# Mutating a minibinder against TsaE

The target was the tRNA threonylcarbamoyladenosine biosynthesis protein TsaE from Candidatus Wildermuthbacteria.

Target sequence: MKKSIHSSSYKATQRIAKELAQTILKSPKRKGALVLALKGELGAGKTTFVQGLVKGLGIKENVLSPTFLIIKKYKIQDAKYKLQNLYHIDCYRLKSPGELLQLGWKEIIADPNNVVVVEWADHVKSIIPKDAVWLSFFHVRKQPKVRTIVITIPSRGTKL

Starting binder sequence: DDEDEVLKSFMEEIYQDDSEEIKAFKKAFEKFLKENGITDEKEQVRYFLSFFFQFFFYLYYFLN

Modelled complex:
């Protein structure tokens, strides 16, 4: 399934992310981590989306892209949810997927207690799980506050 | 309000889609609205995005 949402503001982008986060919290347990793979140009709304996602997961910490640290871990502290951790990963500076592998990527995505959000995921596309949800962020010409967010939810071998 | 207009625009686009998966979604959403007595358009818009994610996450990740 692939659908576009046209966000008119940073608040709308955060609202979309919050609704997705609430759905993720209520979802059945998975075999591995849920991976949200984000791509788009600088300023296209990726970090704004992550800010809304973090709020929707009930995480109270302020969110900045971990561009230099690459990986930032947040704890999901509400005991009623089966998810335990959010990993915020920024691949902007990475030159190859091997750098992310060396940082423990395989262990992070193998754990079903994790949600993983990856900015600049196209830089490491070859190691992104096939069942990842992709979100592509686009500016809209002549509409500087508008973003198009294309959401792709893959199927597990079912044609739709 | 601005968020509500974004959600309303998305709802309108989905309702114009005639694919079988979207037809099944629309039927399920209309049943949800009826069963919960949700008749107000603004309230329907507020439920739409969350129901959309729940339906397609459940369909794609957990049943297939």
């Amino acid at each position: 399934m692939k659908k576009s949402i046209h966000s008119s503001s940073y608040k709308a982008t955060q609202r979309i992310a919050k609704e997705l986060a609430q759905t993720i919290l209520k979802s059945p347990k998975r075999k591995g981590a849920l991976v949200l793979a984000l791509k788009g140009e600088l300023g296209a709304g990726k970090t704004t989306f992550v800010q809304g996602l973090v709020k929707g997961l009930g995480i109270k910490e302020n969110v900045l892209s971990p561009t230099f640290l690459i990986i930032k871990k947040y704890k999901i502290q509400d005991a009623k949810y089966k998810l335990q951790n959010l990993y915020h990963i920024d691949c902007y500076r990475l030159k190859s997927p091997g750098e992310l592998l060396q940082l423990g990527w395989k262990e992070i995505i193998a754990d079903p207690n994790n949600v993983v959000v990856v900015e600049w995921a196209d830089h490491v596309k070859s190691i992104i799980p096939k069942d990842a949800v992709w979100l592509s962020f686009f500016h809209v010409r002549k509409q500087p506050k508008v973003r198009t967010i294309v959401i792709t939810i893959p199927s597990r071998g079912t044609k739709l | 309000d601005d968020e509500d207009e974004v959600l309303k625009s998305f709802m309108e686009e989905i309702y114009q889609d005639d694919s079988e998966e979207i037809k099944a979604f629309k039927k399920a959403f209309e049943k949800f609205l009826k069963e919960n007595g949700i008749t107000d358009e603004k309230e329907q818009v507020r439920y739409f995005l969350s129901f959309f994610f729940q339906f397609f996450f459940y369909l794609y990740y957990f049943l297939n």

Nothing was measured at the bench; every structure and every change in binding was a model's prediction.

## The first helix and its neighbours

Given threonine in place of the binder's Phe10 and alanine in place of Asp17, the model expected diminished binding. Phe10 had lain against target Lys3, Ser4 and Ile5, while Asp17, in the following loop, formed a salt bridge with that lysine. The mutant could not be placed reliably, and either loss may have been responsible.

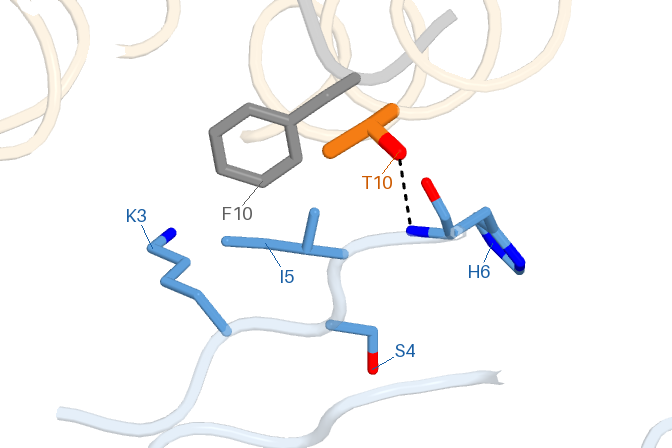
Threonine (orange) in place of Phe10 (gray), beside target Lys3, Ser4, Ile5 and His6 (blue). Only one of the repeated predictions is pictured each time, with dashes for its possible hydrogen bonds; the text counts only contacts that most of the models share.

With tryptophan in place of both Ile14 and Ile22, and tyrosine in place of Glu21, predicted binding deteriorated versus the parent. Both tryptophans kept the isoleucines' contact with target Lys3, and the new rings on the second helix packed against target Met1. However, the binder shifted and its Asp2 lost hydrogen bonds to target Ser8 and Ser9, suggesting that the added bulk fitted poorly.

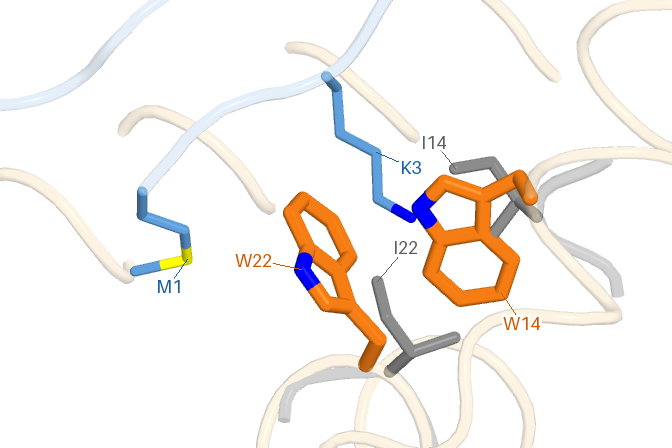
Tryptophan in place of Ile14 and Ile22, with target Met1 and Lys3.

Lysine in place of Glu3 was predicted to compromise affinity. The glutamate had rested against target Lys11, Ala12 and Arg15, so charge repulsion was a plausible cause, although no dependable structure emerged.

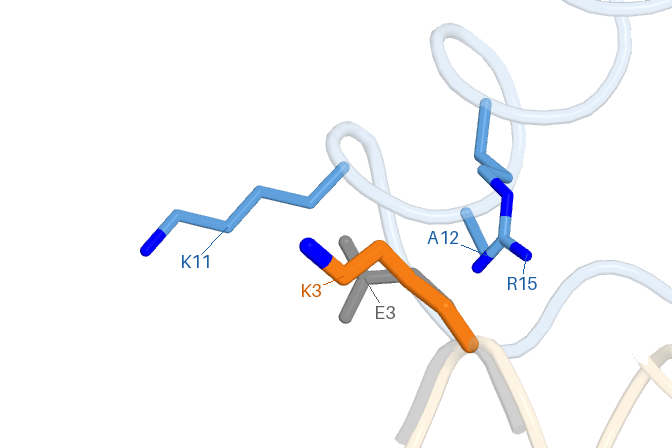
Lysine in place of Glu3, with target Lys11, Ala12 and Arg15.

Given aspartate in place of Phe10, the model anticipated weaker binding. Aspartate hydrogen-bonded to target His6 but gave up the ring's packing against Lys3 and Ser4, and binder Asp2 again lost its hydrogen bonds. Polar contacts apparently could not replace a broad aromatic surface.

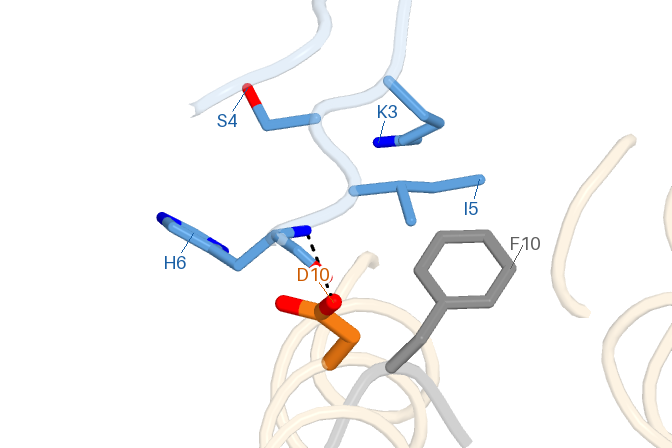
Aspartate in place of Phe10, with target Lys3 through His6.

## Across the first and third helices

With methionine in place of Glu3, glutamine in place of Glu13 and alanine in place of Phe57, computed binding fell below the parent's. Methionine stayed beside target Arg15, and the hydrogen bond from position 13 moved from target His6 to the Ser4 backbone. Alanine lost the phenylalanine's hold on target Leu20, Leu34 and Ile153, a likely cost, though not one tested alone.

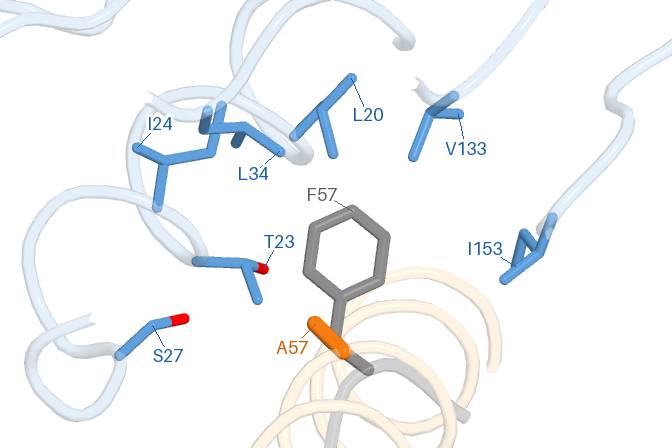
Alanine in place of Phe57, with target residues including Leu20, Leu34 and Ile153.

Lysine in place of Arg46 was predicted to leave affinity about the same. The arginine had only grazed target Arg15 and the lysine made no lasting contact, so little seemed at stake. The parent was retained.

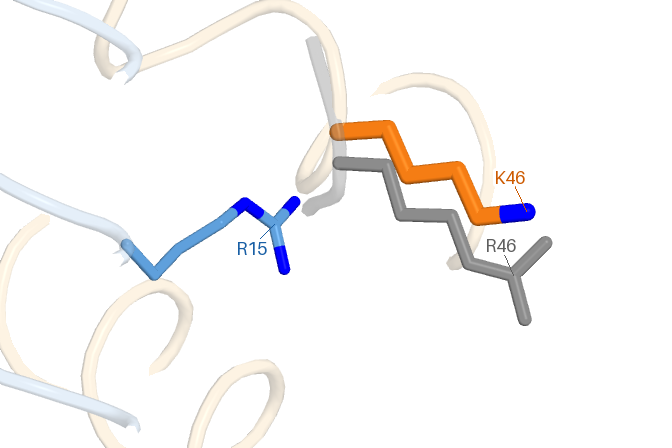
Lysine in place of Arg46, with target Arg15.

Given serine in place of Asp4, the model expected essentially unaltered binding. A salt bridge to target Arg15 disappeared, suggesting that it contributed little, as is common when water competes for charged groups. Asp4 was kept.

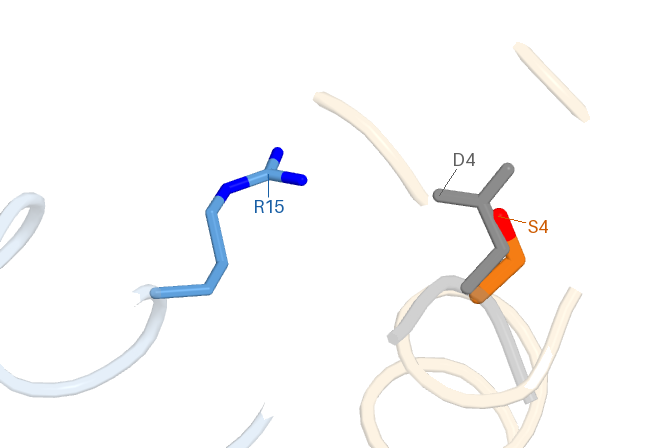
Serine in place of Asp4, with target Arg15.

With serine in place of Phe53, tryptophan in place of Phe56 and leucine in place of Tyr60, predicted binding deteriorated sharply. Phe53 had covered target Glu19, Leu20, Thr23 and Ile151. The other two rings had met target Met1, with Tyr60 also spanning Ile153 to Ser155. No reliable complex emerged, perhaps because so much of the third helix's aromatic face had changed.

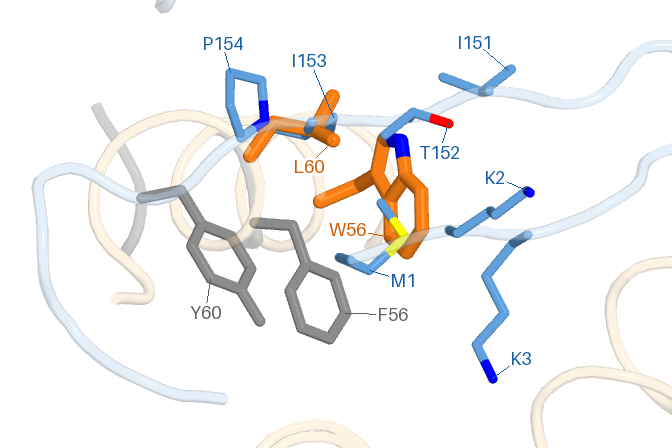
Leucine in place of Tyr60 and tryptophan in place of Phe56, overlaid on the parent's pose near target Met1, Ile151 and Ile153.

Isoleucine in place of Leu7 boosted predicted affinity. Leucine had scarcely reached target Arg15, whereas isoleucine packed against it, possibly because it branches closer to the backbone. Farther away, binder Phe57 gained target Ile24, while Tyr60 and Tyr61 shed some packing. This mutant became the parent.

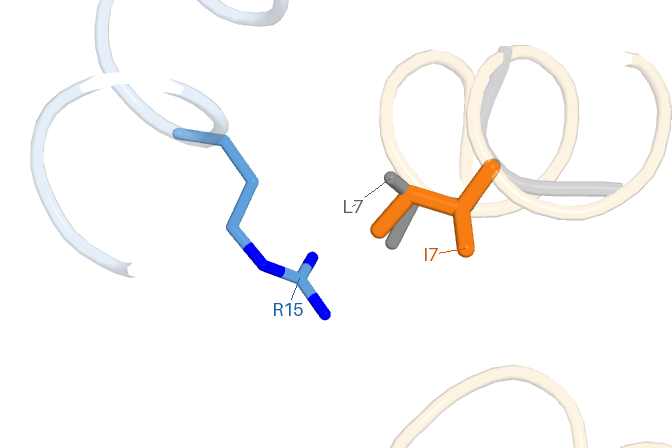
Isoleucine in place of Leu7, with target Arg15.

## The third helix

Given aspartate in place of Gln54 and tyrosine in place of Phe62, the model expected improved binding. Glutamine had merely brushed target Thr23; aspartate hydrogen-bonded to it and formed a salt bridge with target Lys26. Tyrosine settled against target Pro28, where the parent's phenylalanine had no stable contact. Either gain could have helped, and both mutations were carried forward.

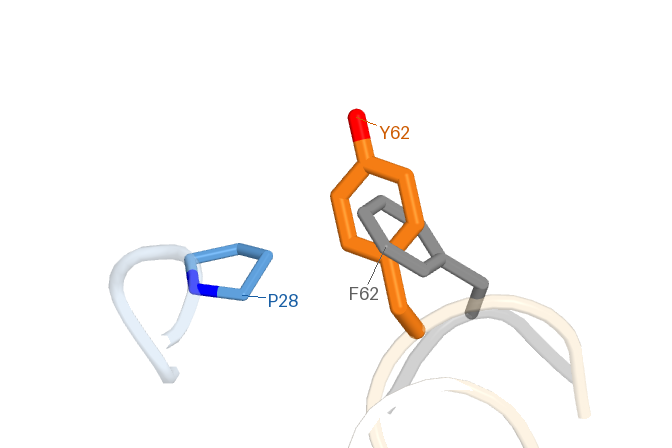
Tyrosine in place of Phe62, with target Pro28.

With isoleucine in place of Phe53 and glutamine in place of Phe57, computed binding fell far below the new parent's. Together the rings had covered a largely nonpolar patch including target Ile16, Leu20, Leu34, Val133, Ile151 and Ile153. Smaller or more polar side chains probably suited it poorly, although the mutant's placement was too uncertain to tell.

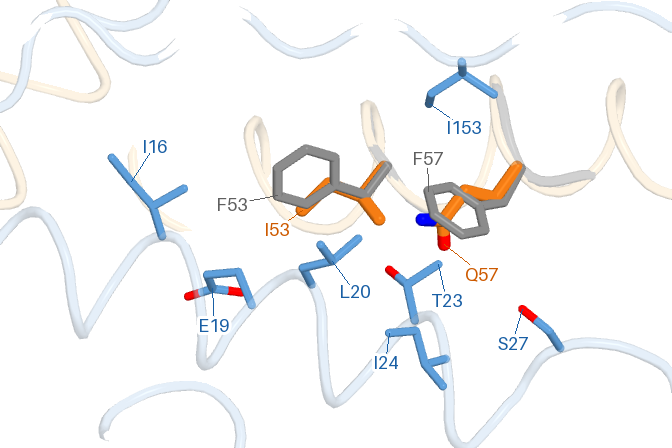
Isoleucine in place of Phe53 and glutamine in place of Phe57, overlaid on the parent's pose near target Ile16, Leu20, Thr23 and Ile153.

## The edges of the interface and the nonpolar patch

Glutamate in place of both Asp2 and Ala24 was predicted to compromise affinity. Glu2 hydrogen-bonded to target Ser8, which the parent's aspartate only skimmed, and position 24 stayed out of contact. Binder Tyr60 and Tyr61 lost packing against target Met1 and Val133, respectively, but the local contacts did not explain the decline.

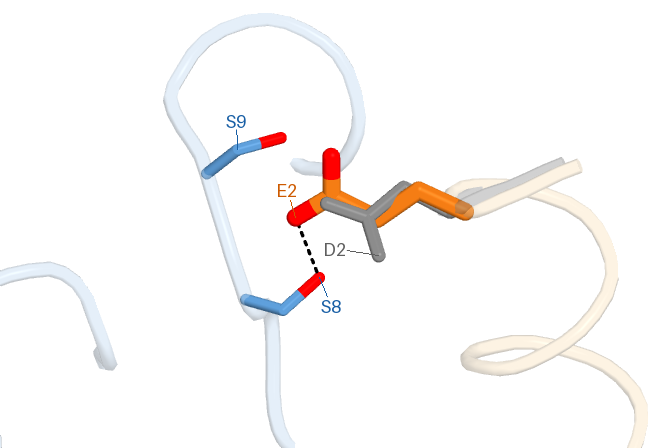
Glutamate in place of Asp2, with target Ser8 and Ser9.

Given arginine in place of the binder's Lys26, isoleucine in place of Phe56 and glycine in place of Leu63, the model expected diminished binding. Position 26 stayed clear of the target. Ile56 kept target Met1 and added Ile153, while Gly63 came just within reach of target Arg156. Binder Phe52 lost target Met1 and Lys3, but no single cause stood out.

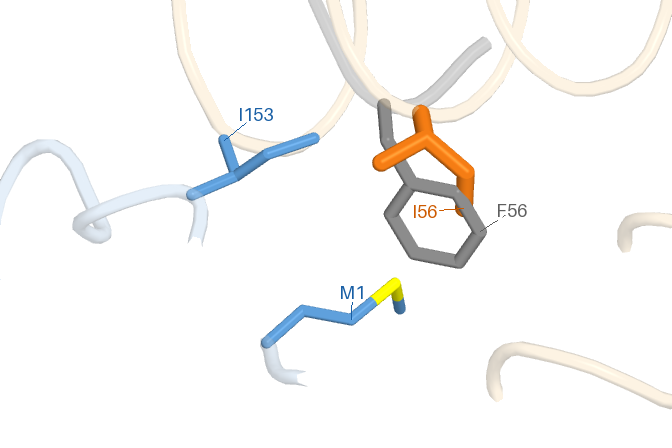
Isoleucine in place of Phe56, with target Met1 and Ile153.

With threonine in place of Val6 and glutamine in place of Asp54, predicted binding deteriorated versus the parent. Threonine traded valine's packing against target Ser7 for hydrogen bonds to Ser8. Glutamine forfeited the hydrogen bond to target Thr23 and the salt bridge to target Lys26, which supported a role for Asp54 without isolating it.

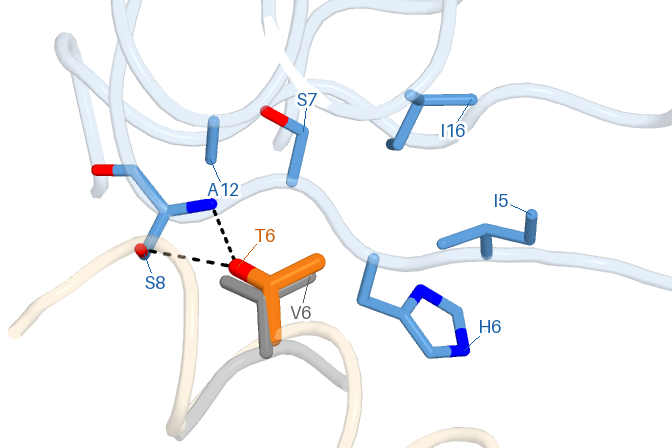
Threonine in place of Val6, with target residues including Ser7, Ser8 and Ala12.

Isoleucine in place of Phe56, phenylalanine in place of Leu59 and glycine in place of Leu63 together raised predicted affinity, and all were kept. Ile56 again added target Ile153. Unlike the leucines, Phe59 and Gly63 lightly touched the target's tail, between Arg156 and Thr158. Binder Tyr60 gained a backbone hydrogen bond with target Arg156, and Tyr61 hydrogen-bonded to target Arg30 and packed against Pro154.

The earlier mutant carrying Ile56 and Gly63 had also made that backbone bond. The difference therefore seemed to lie in adding Phe59 or retaining binder Lys26, perhaps acting indirectly through Tyr61.

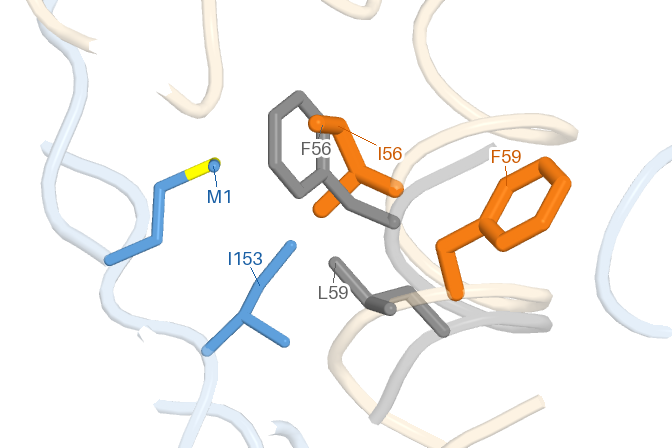
Isoleucine in place of Phe56 and phenylalanine in place of Leu59, with target Met1 and Ile153.

Given aspartate in place of Glu21 and tyrosine in place of Phe57, the model expected greatly diminished binding. The shorter acid no longer reached target Met1. Tyrosine lay against target Thr23 and Ser27, abandoning Leu20, Val133 and Ile153, plausibly because its hydroxyl was costly to bury. Binder Tyr61 and Tyr62 also lost hydrogen bonds to target Arg30 and Ser27, respectively.

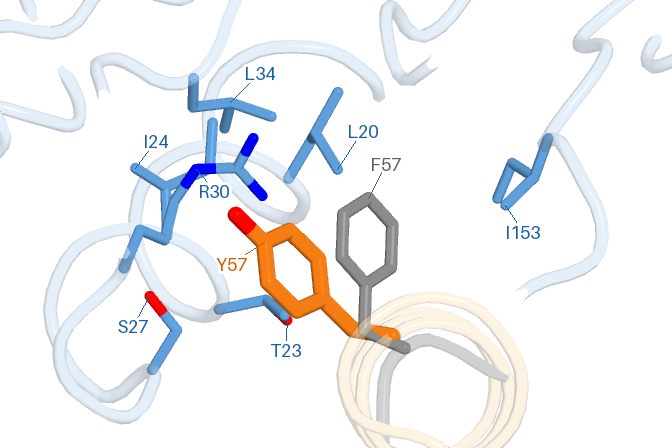
Tyrosine in place of Phe57, with target residues including Leu20, Thr23, Ser27 and Ile153.

## The whole interface

The best design carried Ile7, Asp54, Ile56, Phe59, Tyr62 and Gly63, and was predicted to bind far better than the starting binder.

Final binder sequence: DDEDEVIKSFMEEIYQDDSEEIKAFKKAFEKFLKENGITDEKEQVRYFLSFFFDFIFYFYYYGN

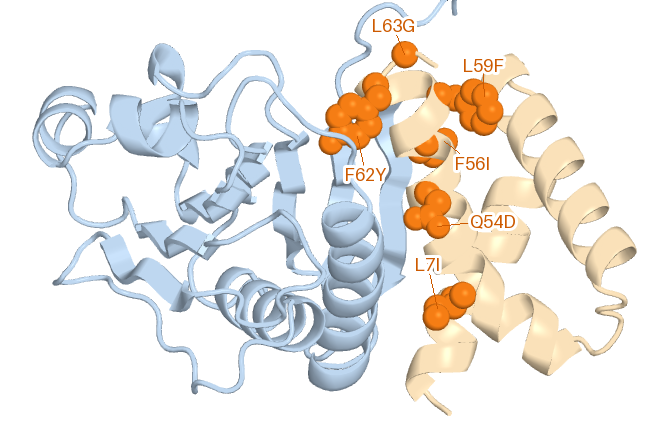
The final complex, with the target pale blue, the binder pale orange and the mutated side chains as orange spheres.

The predictions favored a third helix that laid Phe53 and Phe57 on the nonpolar patch around target Leu20 and Ile153, with hydrophobic Ile56 alongside. At the rim, they favored an acid at binder position 54 facing target Lys26, and tyrosines at 60 to 62 that combined packing with hydrogen bonds to the target's loops. On the first helix, they favored aromatic Phe10 against the target's opening strand, with acidic Glu3 and branched Ile7 beside target Arg15.

They argued against lysine at binder position 3 and aspartate at 10. Less directly, since these mutations came in groups, they also disfavored bulky rings at 14, 21 and 22, and smaller or more polar side chains at 53 and 57.